# Tuning a minibinder against a bacterial ABM domain protein

The target, a bacterial ABM domain-containing protein: MTSHPSNSVSLHPYFNAHPGKLEAVKASLPAFISKTATERKNLYYDFTINGDNLFCREAYVDAEGLLEHLTNVGPMLQELLTIADLTRLEVHGPATELDKLRDALAPFNPVWFVYQSGVER

The starting binder, 64 residues long: QPTFGDRLVDAFVKVYRRYQAYVAAGDEDQRDELREVLRILRVFLELMKGNEELLRRAAERLAQ

Structure prediction before any mutation:
Amino acid sequence: MTSHPSNSVSLHPYFNAHPGKLEAVKASLPAFISKTATERKNLYYDFTINGDNLFCREAYVDAEGLLEHLTNVGPMLQELLTIADLTRLEVHGPATELDKLRDALAPFNPVWFVYQSGVER
Amino acid sequence: QPTFGDRLVDAFVKVYRRYQAYVAAGDEDQRDELREVLRILRVFLELMKGNEELLRRAAERLAQ
């Protein structure tokens, strides 16, 4: 049985739908969910909405899992960005895993949050 | 200000040069890690409208 390793990373994308495009954005979400459901390293993947703002709560067992996700949904993400703006991207995780992501995610101008502490179970 | 495409080209060239350095150094673990990053950046470049120009620019910079 595979447990969650201490290497988990989370991605925090904030999107703003273009004027008149919110329903098209919402209509695209089931395809993202179907693709992500195939990913062995995905821990959770949930969309949330506040008005025209879309957010995804998502995490992966390690940096490799996040990179796999980005290639898996890449075409759909490119299409989403024609009807919404990515207004902020945060990446959270241990320094060693974030270091593996810096070059691949640099084009998105993310804000990096290096793991400090948390509840241990 | 650099566009998303400009940032993709820059990231690809930067990682590719590091990849070549690890190949030369014989660091197989780092080489393999960067090869995967290059594959992902290449996928992103190929998804862009006007990707032929972006790919040409990347090749040009790598030839220098």
């Amino acid at each position: 049985m595979t447990s969650h390793p201490s290497n988990s990373v989370s991605l925090h994308p904030y999107f703003n739908a273009h004027p008149g495009k919110l329903e098209a954005v919402k209509a695209s979400l089931p395809a993202f969910i179907s693709k992500t459901a195939t990913e062995r390293k995905n821990l959770y993947y949930d969309f949330t909405i506040n008005g025209d703002n879309l957010f995804c709560r998502e995490a992966y067992v390690d940096a490799e899992g996040l990179l796999e996700h980005l290639t898996n949904v890449g075409p759909m993400l490119q299409e989403l960005l024609t009807i919404a703006d990515l207004t902020r991207l945060e990446v959270h995780g241990p320094a060693t895993e974030l270091d593996k992501l810096r070059d691949a995610l640099a084009p998105f101008n993310p804000v990096w949050f290096v793991y400090q502490s948390g509840v241990e179970r | 200000q650099p566009t998303f495409g400009d940032r993709l080209v820059d990231a690809f060239v930067k990682v590719y040069r590091r990849y070549q350095a690890y190949v030369a150094a014989g660091d197989e673990d780092q080489r393999d890690e960067l090869r995967e990053v290059l594959r992902i950046l290449r996928v992103f470049l190929e998804l862009m409208k006007g990707n032929e120009e972006l790919l040409r620019r990347a090749a040009e910079r790598l030839a220098q």

The site spans two largely helical stretches of the target. One presents L67, L70, T71, G74, P75 and Q78, while the other places the acidic D103 beside the nonpolar A104, P107 and F108. The binder's first helix lies along the latter stretch, and its second helix reaches across both.

All structures here are modeled, so every effect on binding is a prediction rather than a measurement. Each mutant is built from and compared with the reference, the best design so far.

## I40T+E46S

For this mutant, predicted binding improves, and it becomes the reference. On helix 2, the smaller, more polar threonine keeps isoleucine's contacts with target L67 and T71. Position 46 has no steady partner before or after. Elsewhere, binder K14 gains a salt bridge to target D103, which may help, though neither mutation can be credited alone.

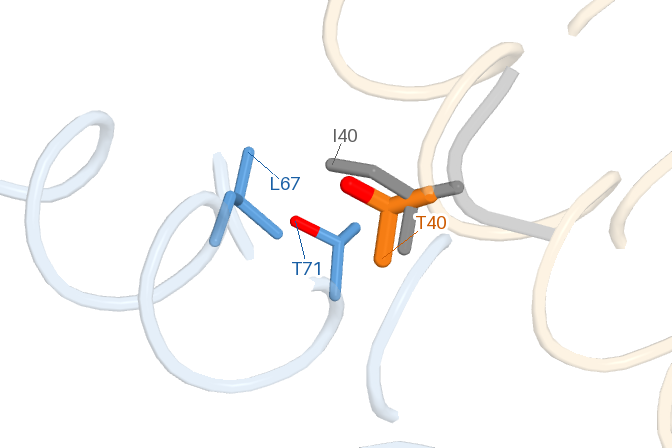
I40T beside target L67 and T71, with the old side chain gray, the new one orange and target residues blue. Dashes in these pictures mark polar contacts in a single prediction; a bond that most other predictions lack is treated as absent in the text.

## Y16E

Taken on its own, Y16E appears to favor binding in the model, and it is kept. Neither tyrosine nor glutamate at this helix 1 position steadily touches the target, so the contacts do not explain the gain.

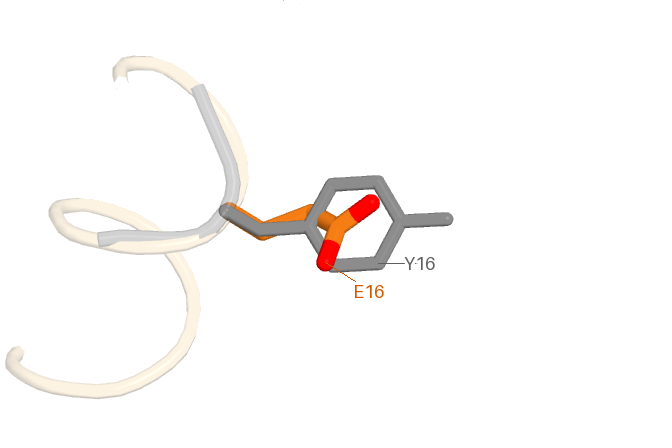
Y16E, with no target residue close enough to draw.

## F4Y

Under F4Y, the interface is expected to become much weaker, so F4 stays. Both rings rest against target P107 and F108 from the start of helix 1. Tyrosine adds only a hydroxyl, which is probably costly to bury against this nonpolar patch.

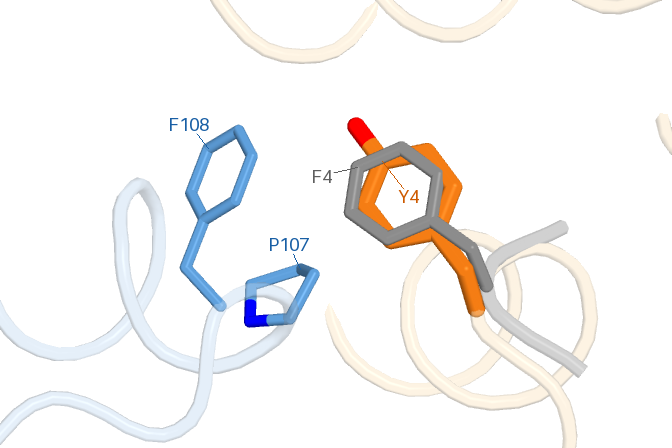
F4Y next to target P107 and F108.

## F44L

For F44L, predicted binding deteriorates sharply, and the mutation is dropped. Phenylalanine on helix 2 spans target L70 and F108, whereas leucine reaches only F108. Binder T40 picks up the contact with target L70, but that seems a poor substitute for a broad ring joining both halves of the site.

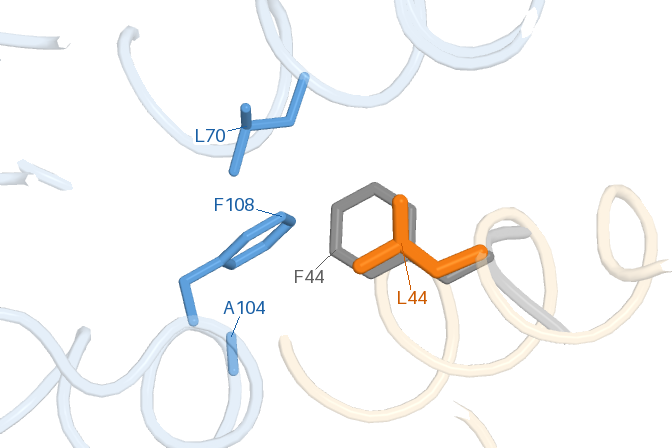
F44L with target L70, A104 and F108.

## R18F+T40F

Taken together, these mutations are predicted to disfavor binding strongly, and neither is kept. In the reference, R18 on helix 1 forms a salt bridge with target D103, and binder T40 sits against target L67 and T71. The phenylalanines remove a charge and add bulk, but the mutant cannot be placed reliably on the target, leaving the cause open.

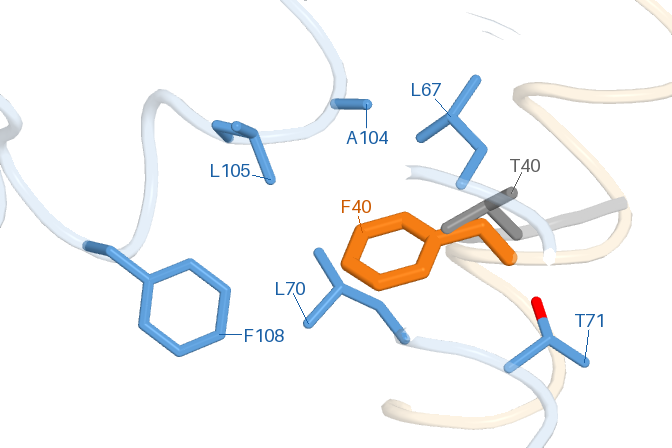
T40F among target L67, L70, T71, A104, L105 and F108.

## R18F+L47I

Under R18F+L47I, the modeled interface becomes far weaker, so the reference stands. Binder R18 again loses the charge that pairs with target D103. Binder L47, late in helix 2, normally lies against target G74 and P75 and shares a backbone hydrogen bond with Q78. Isoleucine branches closer to the backbone and may fit poorly, but there is no trustworthy pose to check.

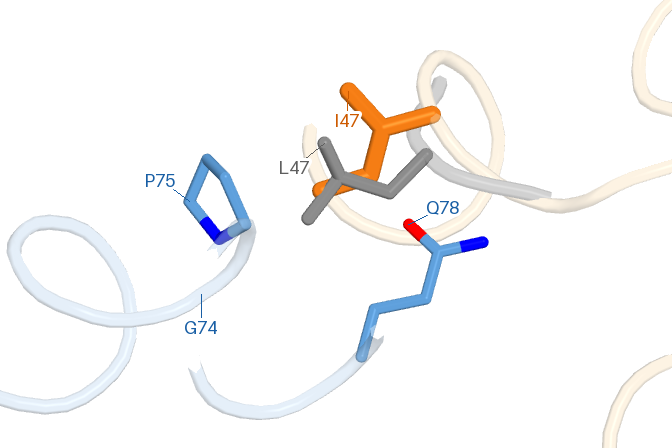
L47I laid onto the earlier design's pose, near target G74, P75 and Q78.

## E33L+L41Y

For this helix 2 pair, computed binding falls steeply, and both are discarded. Beforehand, binder E33 touches target K100 and binder L41 touches target A104. Losing an acid near lysine could hurt, as could crowding a tyrosine against the alanine. The mutant's placement is too uncertain to tell.

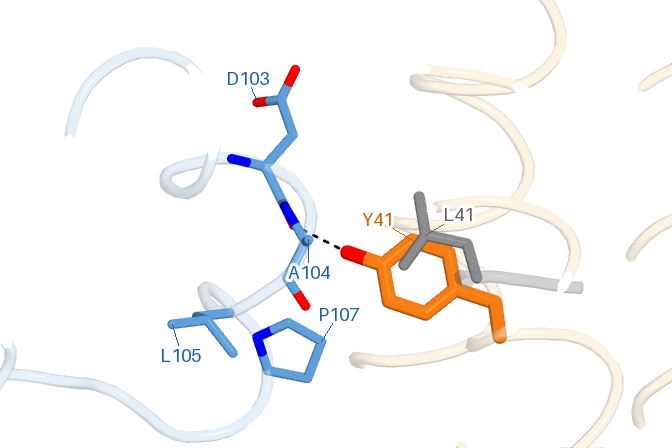
L41Y with target D103, A104, L105 and P107.

## K14R+L41M

As a pair, K14R+L41M appears to disfavor modeled binding heavily and is not retained. Arginine on helix 1 preserves the salt bridge to target D103 but loses lysine's packing against it. Methionine still meets target A104, while binder T40 loses touch with target T71. These modest changes do not clearly account for so large a drop.

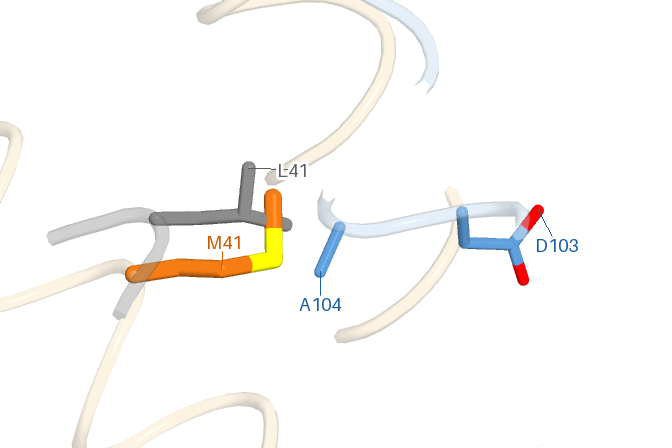
L41M beside target D103 and A104.

## R7F+V15N

Under R7F+V15N, the interface is predicted to weaken greatly, leaving the reference unchanged. On helix 1, R7 leans on target P107 and hydrogen-bonds to its backbone, while binder V15 rests against target D103. A phenylalanine side chain cannot donate that bond, and asparagine tends to suit helices poorly. Either could matter, as no dependable pose emerges.

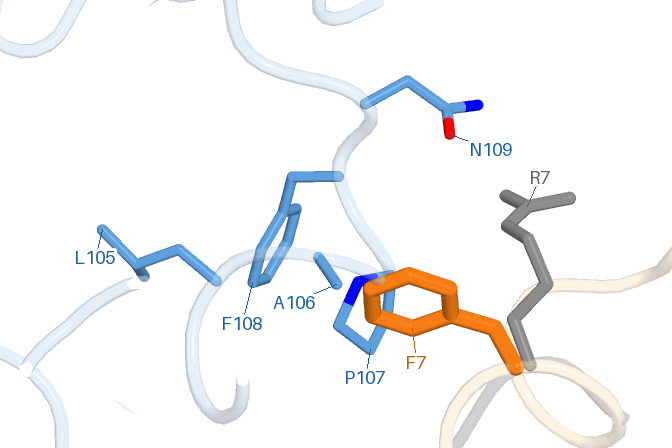
R7F laid onto the earlier design's pose, beside target residues L105 through N109.

## E36L

For E36L, binding is predicted to improve, giving a new reference. Glutamate on helix 2 sits close to two other acids, target E64 and E68. Leucine instead nestles against target E64 and L67. The likely benefit is twofold: charge repulsion disappears, and packing takes its place.

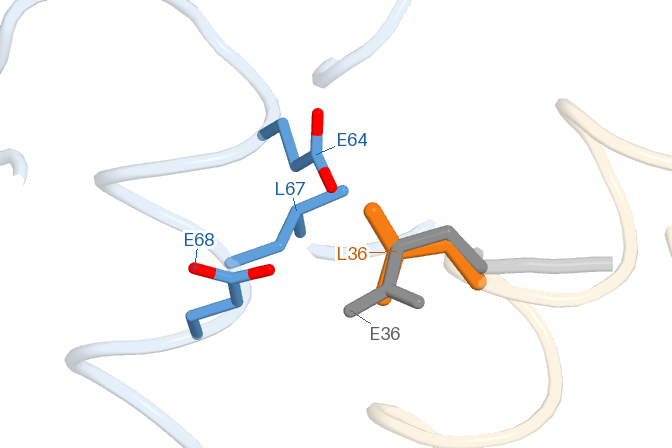
E36L near target E64, L67 and E68.

## P2K+A11S

Together, P2K+A11S appears to favor computed binding, and both carry forward. Position 2, in the opening loop, has no lasting target contact either way. On helix 1, alanine's packing against target P107 gives way to a hydrogen bond from serine to the backbone of target D103. Binder R7 also gains contact with target N109. The new bond is a plausible contributor, though A11S is not tested alone.

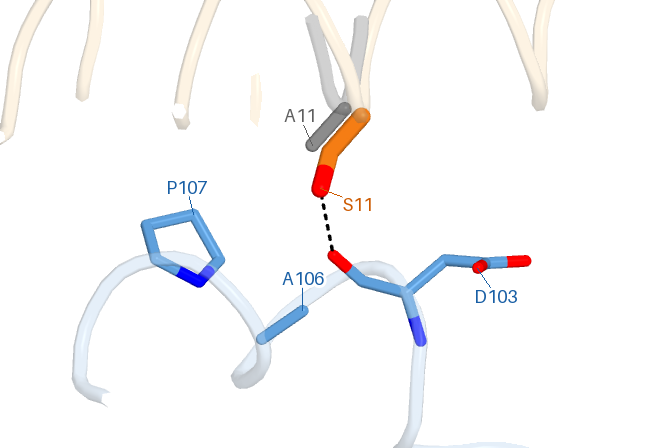
A11S with target D103, A106 and P107.

## S11K+E33L

Under S11K+E33L, the predicted interface becomes weaker, and the pair is set aside. Lysine trades serine's hydrogen bond for a salt bridge to target D103 and packing against D103, A106 and P107. Binder L33 still touches target K100.

Binder L36 and T40 gain contacts with target E68 and L70, respectively, while binder R7 and K14 lose their packing against target N109 and D103. The long lysine may disturb its neighbors, or the acid at position 33 may be missed.

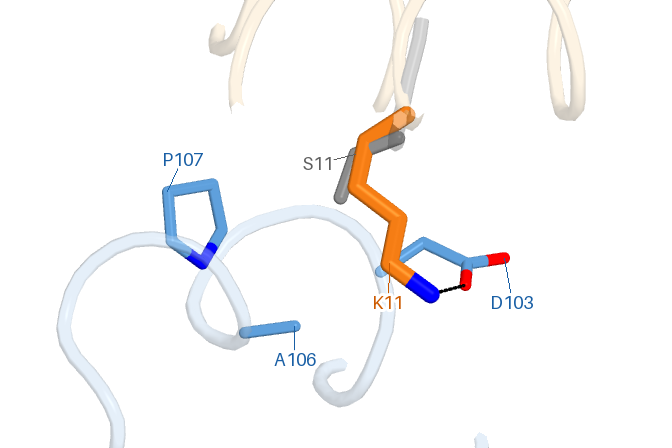
S11K with target D103, A106 and P107.

## R18Y+K49E

For R18Y+K49E, modeled binding improves, and this mutant becomes the reference. Tyrosine gives up the salt bridge to target D103 and finds no steady partner. In the loop after helix 2, E49 reaches target P75, where lysine had no stable contact.

The whole binder also shifts. Its R39 packs against target E64 and forms a salt bridge with it, and its L36 replaces its E33 against target K100. Target D103 loses the hydrogen bond from binder S11 and the packing from binder K14. The gain may come from this new seating more than from either side chain directly.

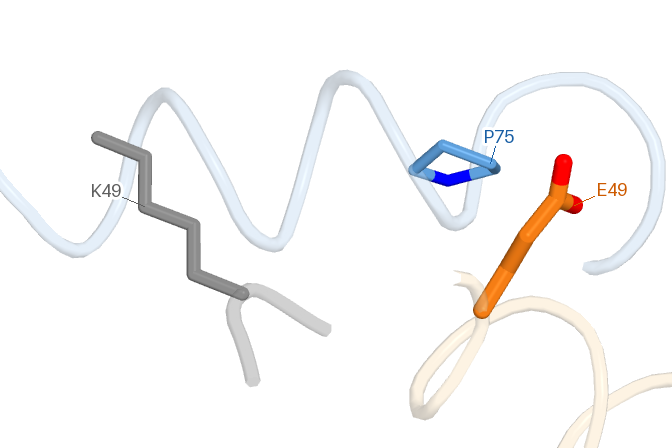
K49E near target P75, with the old binder laid onto the new pose.

## Y18R+R42K

In combination, Y18R+R42K is expected to disfavor binding and is not adopted. Arginine 18 restores the salt bridge to target D103, while lysine on helix 2 loses R42's glancing contact with target T71. The pose moves: binder S11 and K14 recover their earlier interactions with target D103, and binder E33 returns to target K100 in place of L36. Packing is lost between binder S11 and target P107, and between binder R39 and target E64. The restored bridge apparently cannot offset the other changes.

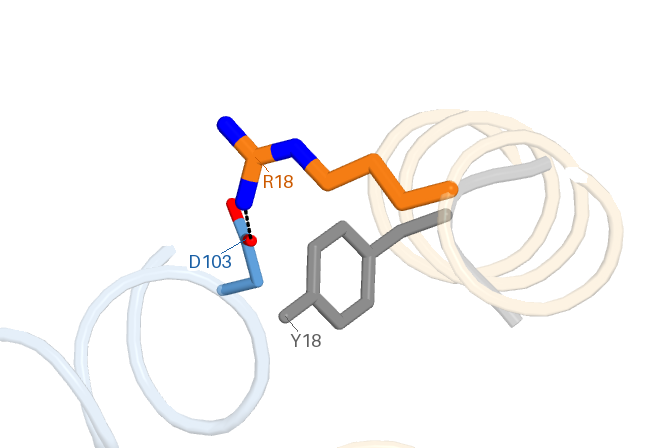
Y18R near target D103, with the old binder laid onto the new pose.

## R42K

Under R42K alone, the computed interface becomes weaker, so R42 stays. Locally, only the faint contact with target T71 disappears. Yet the binder shifts again, regaining the older S11, K14 and E33 interactions while its L36 leaves target K100 and its R39 leaves target E64. Arginine may support the newer seating indirectly, and its loss could also explain the previous result.

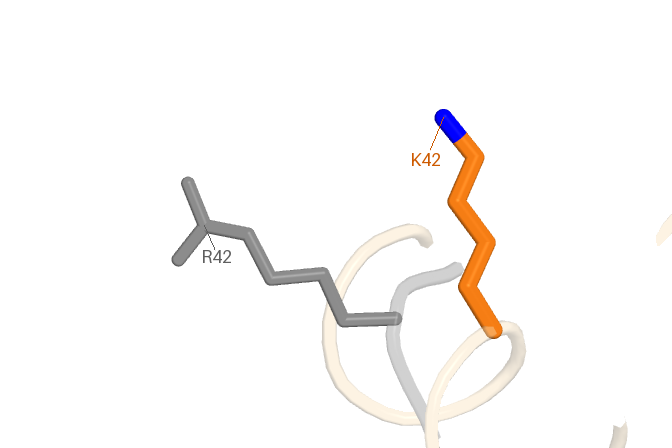
R42K, with the old binder laid onto the new pose and no target residue close enough to draw.

## L55Q

For L55Q, predicted binding deteriorates, and leucine is retained. Neither residue at this helix 3 position steadily contacts the target, but the pose shifts with the same gains and losses as under R42K. A polar glutamine might disturb packing among the binder's own helices, although the interface contacts cannot establish that.

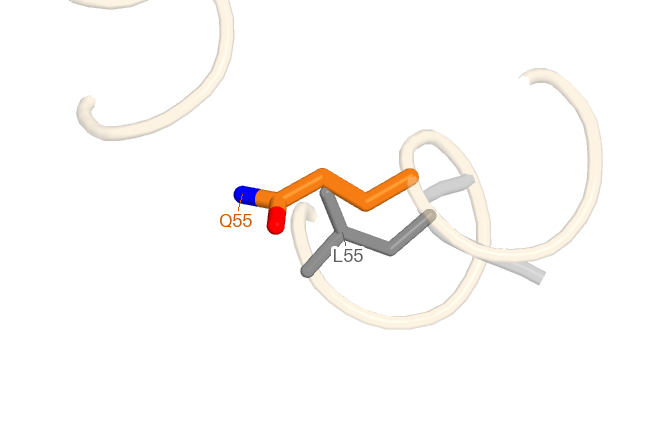
L55Q, with the old binder laid onto the new pose and no target residue near enough to show.

## The resulting design

The best design carries P2K+A11S+Y16E+R18Y+E36L+I40T+E46S+K49E. It is predicted to bind far better than the start, and its interface is modeled with confidence.

Its sequence: QKTFGDRLVDSFVKVERYYQAYVAAGDEDQRDELRLVLRTLRVFLSLMEGNEELLRRAAERLAQ

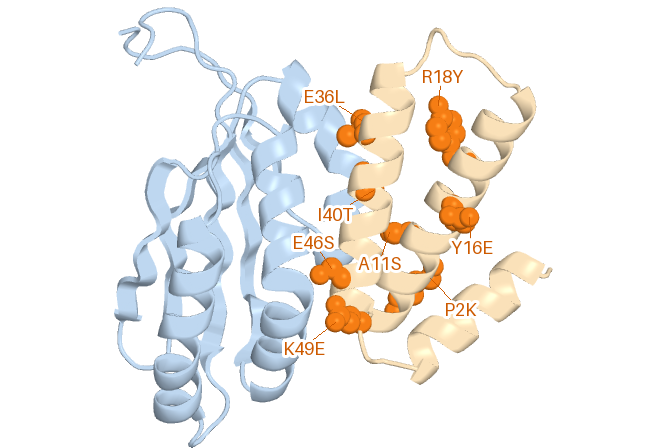
The final complex, with the target pale blue, the binder pale orange and side chains that differ from the start as orange spheres.

## What this target wants from a binder

The predictions favor phenylalanine at binder positions 4 and 44. In the final pose, F4 meets target L81, P107 and F108, while F44 meets target A104 and P107. Binder L8, V43 and L47 extend this nonpolar surface. Small polar residues fit alongside: binder S11 by target P107, binder T40 now by target D103 and A104, and binder S46 hydrogen-bonded to the backbone of target T71.

Around that core, the models favor positive side chains facing the target's acids, with binder K14 paired to target D103 and binder R39 to target E64 and E68. Binder R7 supplies a hydrogen bond to the backbone of target P107. Position 36 does better as leucine than as glutamate, and a salt bridge from position 18 is dispensable in the final pose.

The clearest things to avoid are an added hydroxyl at binder position 4, a smaller leucine at 44 and an acid at 36. Phenylalanine at 40 and replacements for L41 also fare badly, though only in paired mutations. Finally, the predictions favor keeping binder R42 and L55, which seem to influence how the binder sits despite having little or no contact with the target.